# Designing a minibinder against a Bacillota HIRAN domain

A phenylalanine on one of the target's strands, approached by two binder helices at once, is the landmark of this site. The target is a HIRAN domain-containing protein from Bacillota, possibly just one domain of it, and the binder is a 90-residue helical miniprotein. All structures and outcomes here come from computation, not from experiment.

Target sequence: MEKNSFVTITGANHYYGVKPFEVGRIIKLVKEPDNEYDMDAIRAALPYIGKIGYVANSVNTVIMGTMSAGRVYNRFGDTAHAKIMFITHAGVICELMLR

Starting binder: MSKKLKKLEEKVYNLLKDQLKQIKKELKKGEYSEQFDALVRFIANILGSYKEAFELLKRVLKRFGVSSKIFEEVKKKMKKEYKKKIEEEE

That phenylalanine is target Phe86, which initially touches binder Leu16, Gln19, Leu39 and Phe42. The binder's first helix also lies against target Ile63, Met64 and Thr88, while its second covers target Phe6 and forms salt bridges to target Lys83 and Glu95. Every substitution below is made in the binder, on the current lead, which to begin with is the starting design.

## Candidate 1

Leu15 to Phe, Leu16 to Val, Gln19 to Ser and Tyr50 to Ile are together predicted to be unfavorable for binding. The ring at 15 leaves target Ile63 and reaches Phe86 and Ile93, but the shorter Val16 and Ser19 both stop packing on Phe86. Ile50 only grazes target Met1. The new aromatic contacts may not repay those losses, and the starting design stays.

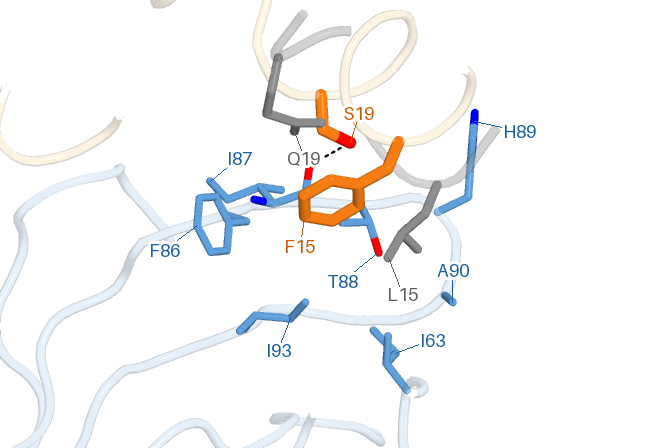
Leu15 to Phe and Gln19 to Ser near target Phe86, Ile87 and Thr88, with old side chains gray, new ones orange and target residues blue. In every panel, a dashed line is a polar contact in that particular model; the discussion ignores those that don't recur across predictions.

## Candidate 2

Following Phe42 to Leu, the modelled complex is more stable. Leucine keeps the contacts with target Phe6 and Gly65 but gives up Phe86 and Ile93. Meanwhile, binder Ala38 settles onto target Phe6, and binder Gln35 gains packing on target Val23 and a hydrogen bond to the target Met85 backbone. The smaller side chain may let the second helix seat differently. This becomes the current lead.

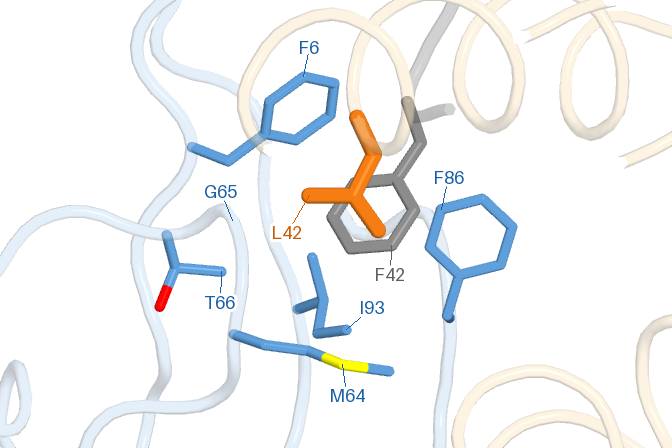
Phe42 to Leu among target Phe6, Gly65, Phe86 and Ile93.

## Candidate 3

With Glu34 to Lys, predicted affinity worsens. The glutamate forms a salt bridge with target Lys83 and packs on target Met85, whereas lysine puts one positive charge beside another. Trading attraction for repulsion is the likely cost, and Glu34 stays.

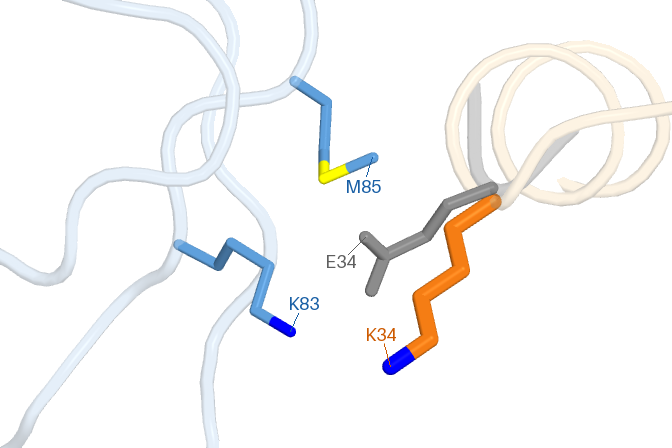
Glu34 to Lys beside target Lys83 and Met85.

## Candidate 4

In the variant with Asn14 to Arg, Leu15 to Lys, Arg41 to Lys and Lys85 to Met, predicted recognition is far poorer than in the current lead. Lys41 preserves the salt bridge to target Glu95, and neither Arg14 nor the binder's new Met85 holds a contact. Lys15 loses target Thr88, while binder Leu8 and Leu16 come off target Met64 and Phe86. A charge on the first helix's nonpolar face is a plausible culprit, though it is not tested alone.

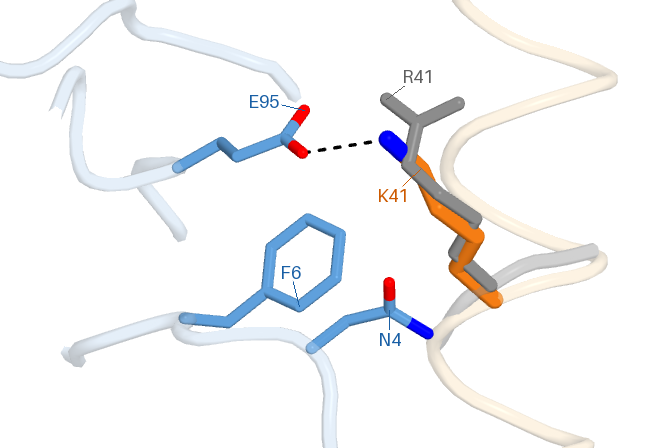
Arg41 to Lys with target Asn4, Phe6 and Glu95.

## Candidate 5

Ala38 to Glu is computed to be strongly unfavorable for binding. Alanine nestles against target Phe6, Met85 and Phe86, a nonpolar spot that probably has little room for a longer, charged side chain. The variant yields no reliable bound structure, so this explanation rests on the current lead's geometry.

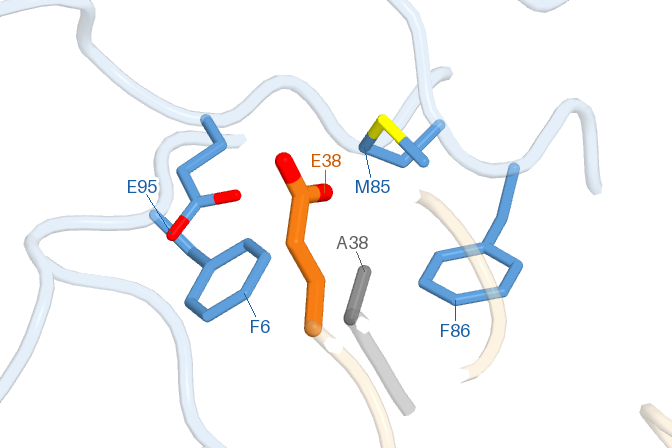
Ala38 to Glu, overlaid on the earlier design's pose, with target Phe6, Met85, Phe86 and Glu95.

## Candidate 6

After Gln19 to Pro, Leu42 to Phe, Asn45 to Lys and Glu73 to Lys, the modelled complex is about equally stable. Proline still touches target Phe86 but loses the hydrogen bond to the Ile87 backbone. Phe42 adds target Thr66, Phe86 and Ile93, while binder Ala38 leaves target Phe6. Lys45 keeps a hydrogen bond to the target Asn4 backbone, and position 73 stays out of contact. Gains and losses may cancel, and nothing is carried forward.

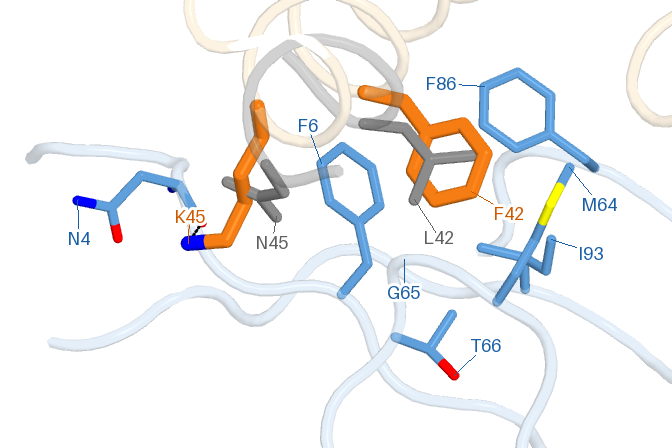
Leu42 to Phe and Asn45 to Lys near target Asn4, Phe6, Gly65 and Phe86.

## Candidate 7

With Arg41 to Phe, predicted affinity falls sharply. Arginine does two jobs here, packing along target Asn4 and Phe6 while its charged tip pairs with Glu95. Phenylalanine touches target Glu2 and Phe6 but cannot form the salt bridge. An aromatic neighbor for Phe6 appears to be a poor exchange for that pairing.

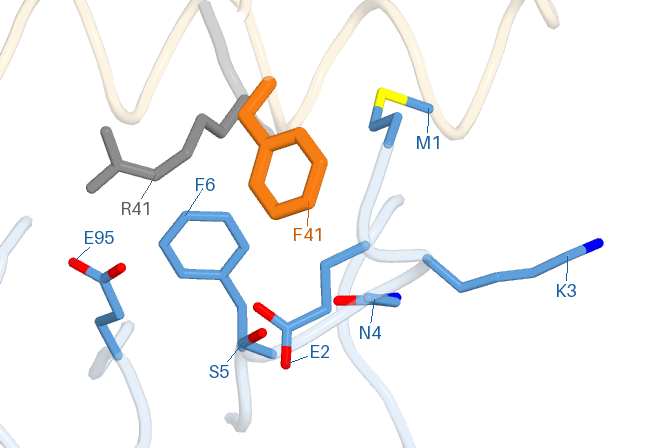
Arg41 to Phe near target Glu2, Asn4, Phe6 and Glu95.

## Candidate 8

The Leu15 to Ile variant is expected to recognize the target about as well as the current lead. Isoleucine keeps target Thr88 and adds Ile63 and Met64, where binder Val12 takes over from Leu8. The patch seems to accept either aliphatic shape, and the extra contacts bring no clear benefit. Leu15 stays.

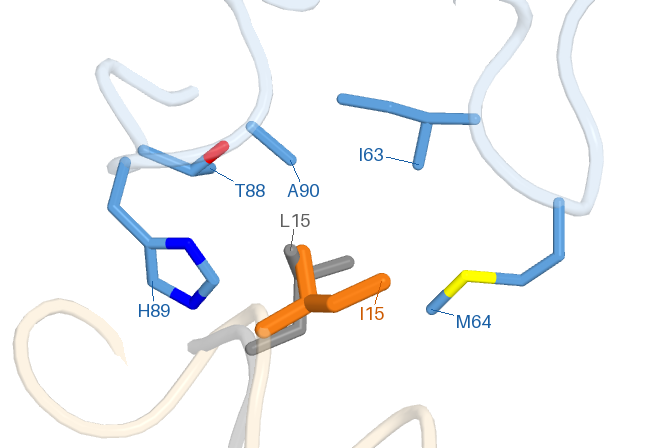
Leu15 to Ile beside target Ile63, Met64 and Thr88.

## Candidate 9

Leu15 to Ala, Leu16 to Val, Glu34 to Lys and Leu39 to Phe are predicted to be very unfavorable as a set. Phe39 still packs on target Phe86, but the shortened residues at 15 and 16 lose target Thr88 and Phe86. Binder Leu8, Lys11 and Gln19 also lose packing. Lys34 again faces target Lys83, so a loosened first helix probably adds to a repulsion already seen alone.

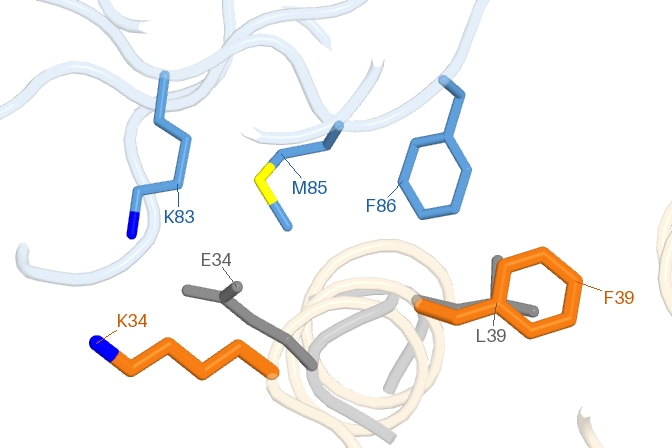
Glu34 to Lys and Leu39 to Phe with target Lys83, Met85 and Phe86.

## Candidate 10

Following Leu15 to Phe, Gln19 to Ser, Ala38 to Met and Ala44 to Met, the modelled complex is much less stable. Phe15 extends to target His89 and Ala90, Ser19 loses the backbone hydrogen bond to target Ile87, and Met44 finds no partner. Met38 lies against target Lys83 and Met85 instead of Phe6 and Phe86, and binder Arg41 also leaves Phe6. Crowding at 38 would fit the glutamate result, but it cannot be separated from the other changes.

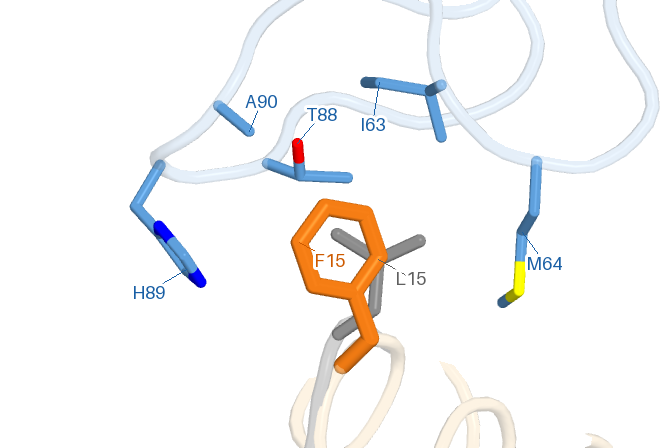
Leu15 to Phe near target Thr88, His89 and Ala90.

## Candidate 11

With Ile23 to Val, Glu34 to Phe, Leu42 to Phe and Asn45 to Asp, predicted affinity drops. Val23 loses a marginal contact with target Phe86, while Phe42 regains that ring. Phe34 spreads over target Val23, Gly24, Lys83 and Met85 at the price of the salt bridge. Asp45 touches target Phe6 but loses the Asn4 hydrogen bond, and binder Gln35 loses its bond to the target Met85 backbone. Added packing apparently fails to replace these polar links.

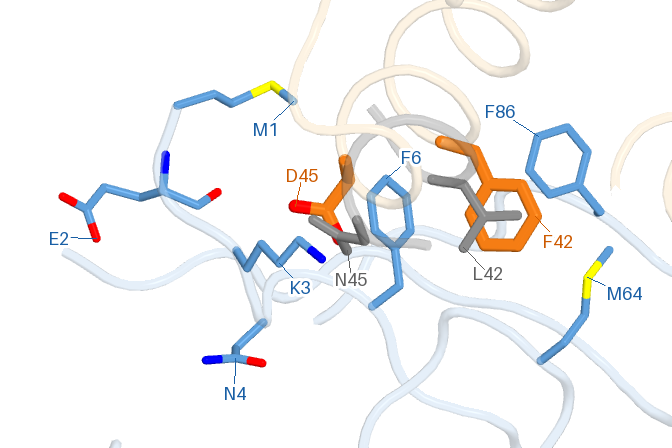
Leu42 to Phe and Asn45 to Asp near target Asn4, Phe6 and Phe86.

## Candidate 12

For Leu15 to Met, Glu34 to Met, Arg41 to Met and Gly48 to Ala, computed recognition is poorer than in the current lead. Met15 covers target Ile63, Met64 and Thr88, much as isoleucine does, and Ala48 makes no lasting contact. The methionines at 34 and 41 retain their predecessors' packing but neither salt bridge, which suggests that the charges themselves contribute.

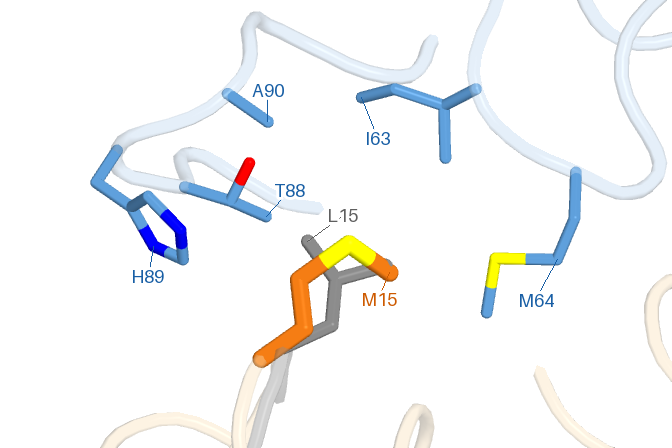
Leu15 to Met against target Ile63, Met64 and Thr88.

## Candidate 13

Ala38 to Pro, Arg41 to Lys, Ala44 to Val and Lys85 to Asn are expected to be strongly unfavorable together. Pro38 loses target Phe6, and Val44 and Asn85 have no steady partners. This time Lys41 misses target Glu95, and binder Glu34 loses its bridge to target Lys83 too. Proline cannot donate a backbone hydrogen bond, so it may distort the helix carrying both charged residues.

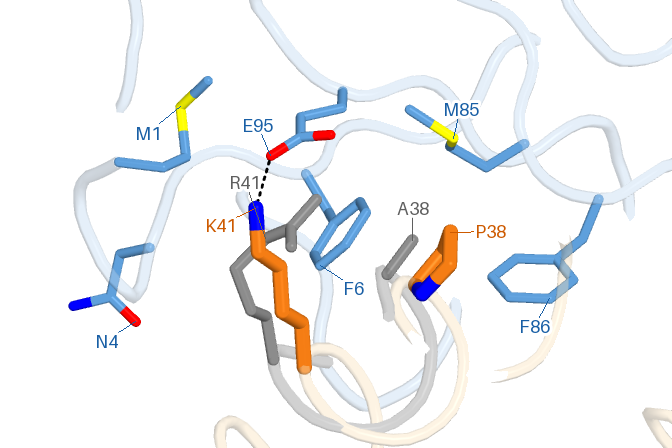
Ala38 to Pro and Arg41 to Lys with target Phe6, Met85, Phe86 and Glu95.

## Candidate 14

After Leu8 to Lys, Val12 to Asn, Leu15 to Glu and Ile23 to Leu, the predicted complex is far less stable. Lys8 leaves target Met64, Glu15 moves from target Thr88 to His89, and Asn12 just brushes His89. Leu23 is out of contact, and binder Lys11, Leu16 and Gln19 lose their packing. Making this face polar seems to peel the first helix off its nonpolar footing.

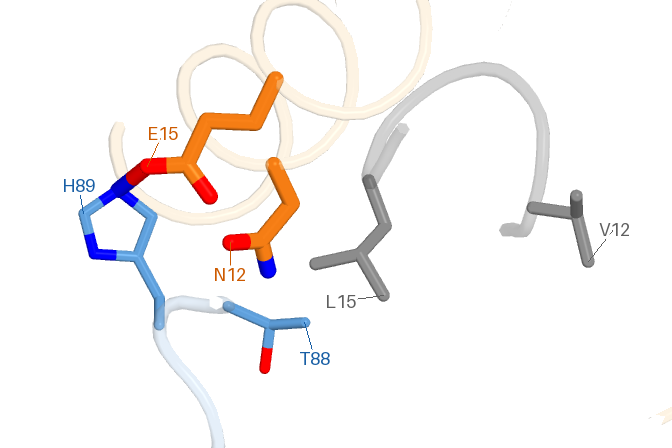
Leu15 to Glu and Val12 to Asn near target Thr88 and His89, with the old binder overlaid on the new pose.

## Candidate 15

With Ile23 to Arg, Ala44 to Phe, Ile46 to Leu and Tyr50 to Met, predicted affinity is much worse. Leu46 keeps target Met64 and Gly65. Arg23 loses a faint contact with target Phe86, and neither Phe44 nor Met50 holds on to target Met1. These modest contact changes do not explain so large a drop.

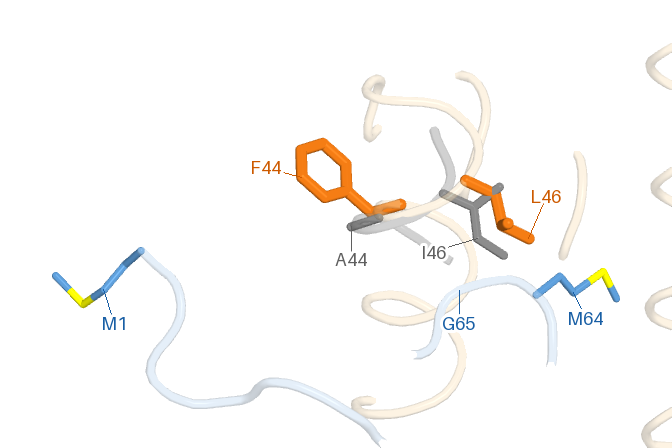
Ile46 to Leu and Ala44 to Phe near target Met1, Met64 and Gly65.

## Candidate 16

In the Leu56 to Val variant, modelled recognition roughly equals that of the current lead. Neither residue at this third-helix position makes steady contact with the target, which fits the neutral result. Leu56 is kept.

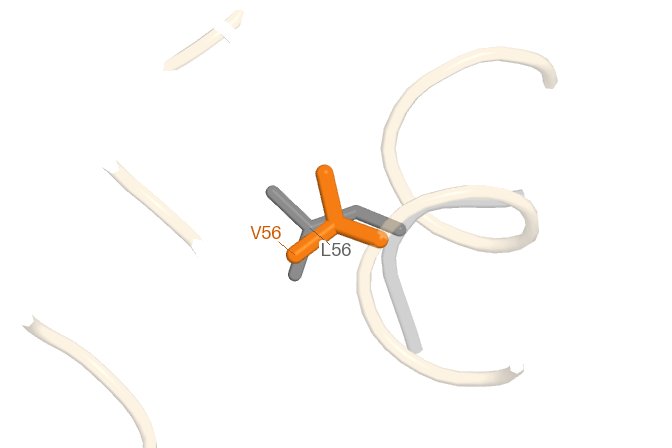
Leu56 to Val, with no target residue close enough to be drawn.

## Candidate 17

Leu16 to Phe, Ala38 to Gly, Arg41 to Tyr and Tyr50 to Thr are computed to be highly unfavorable overall. Phe16 adds target Thr88 and Ile93 to its Phe86 contact, but Gly38 only skims the spot that alanine fills. Tyr41 loses the bridge to target Glu95, and Thr50 leaves target Met1. The missing charge and helix-weakening glycine are both suspects, and they could mask any benefit from Phe16.

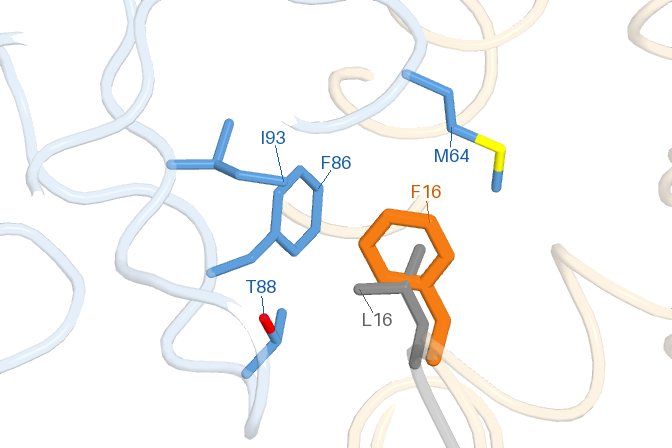
Leu16 to Phe with target Phe86, Thr88 and Ile93.

## Candidate 18

Following Gln19 to Asp, Leu42 to Phe, Ala44 to Arg and Lys85 to Met, the modelled complex is more stable. Asp19 preserves the contacts with target Phe86 and Ile87, and Phe42 reaches target Phe86 and Ile93 again. Arg44 packs on target Lys3 despite their like charges, while binder Met85 picks up target Met1. Binder Gln35 also adds packing on target Met85 and Phe86.

No substitution can take the credit alone. Leucine beats phenylalanine at 42 when that is the only difference, so the ring's value may depend on its neighbors. All four substitutions are carried forward.

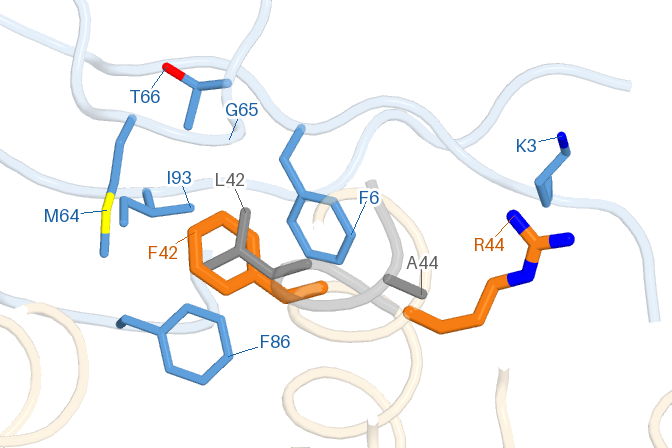
Leu42 to Phe and Ala44 to Arg with target Lys3, Phe6, Phe86 and Ile93.

## What this target wants from a binder

Candidate 18 is the best design overall, with a confidently modelled interface and predicted binding far better than the start. With Phe42 restored, it differs from the starting binder only by Gln19 to Asp, Ala44 to Arg and Lys85 to Met.

Final binder: MSKKLKKLEEKVYNLLKDDLKQIKKELKKGEYSEQFDALVRFIRNILGSYKEAFELLKRVLKRFGVSSKIFEEVKKKMKKEYKKMIEEEE

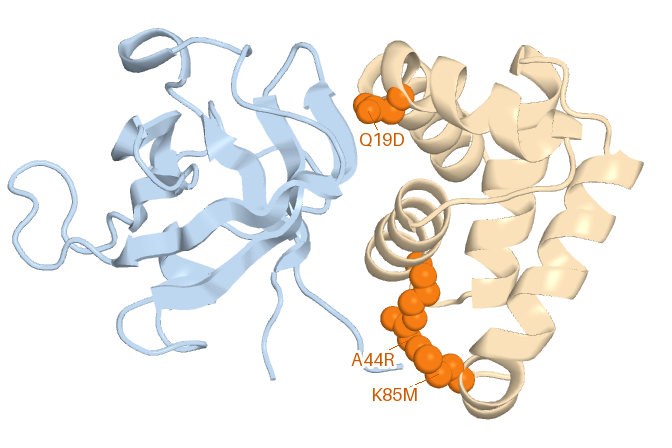
The whole final complex, with the target pale blue, the binder pale orange and side chains that differ from the start as orange spheres.

The predictions favor a nonpolar face on the binder's first helix: Leu8 on target Met64, leucine or isoleucine at 15 near target Thr88, and Leu16 on target Phe86. Glutamine or aspartate at 19 keeps a hydrogen bond to the target Ile87 backbone.

On the second helix, they favor a small alanine at 38 against target Phe6 and Met85, with Leu39 on target Phe86 and leucine or phenylalanine at 42 over target Phe6 and Gly65. Around this core, binder Glu34 pairs with target Lys83 and binder Arg41 with target Glu95, while binder Gln35 and Asn45 hydrogen-bond to the target backbone.

Single substitutions argue most clearly against a positive charge at 34, glutamate at 38 and an aromatic ring in place of Arg41. Combined substitutions also caution against other replacements for Ala38, shortening residues 15 and 16, and putting charges in place of Leu8 or Leu15. In these models, extra packing does not make up for a lost salt bridge.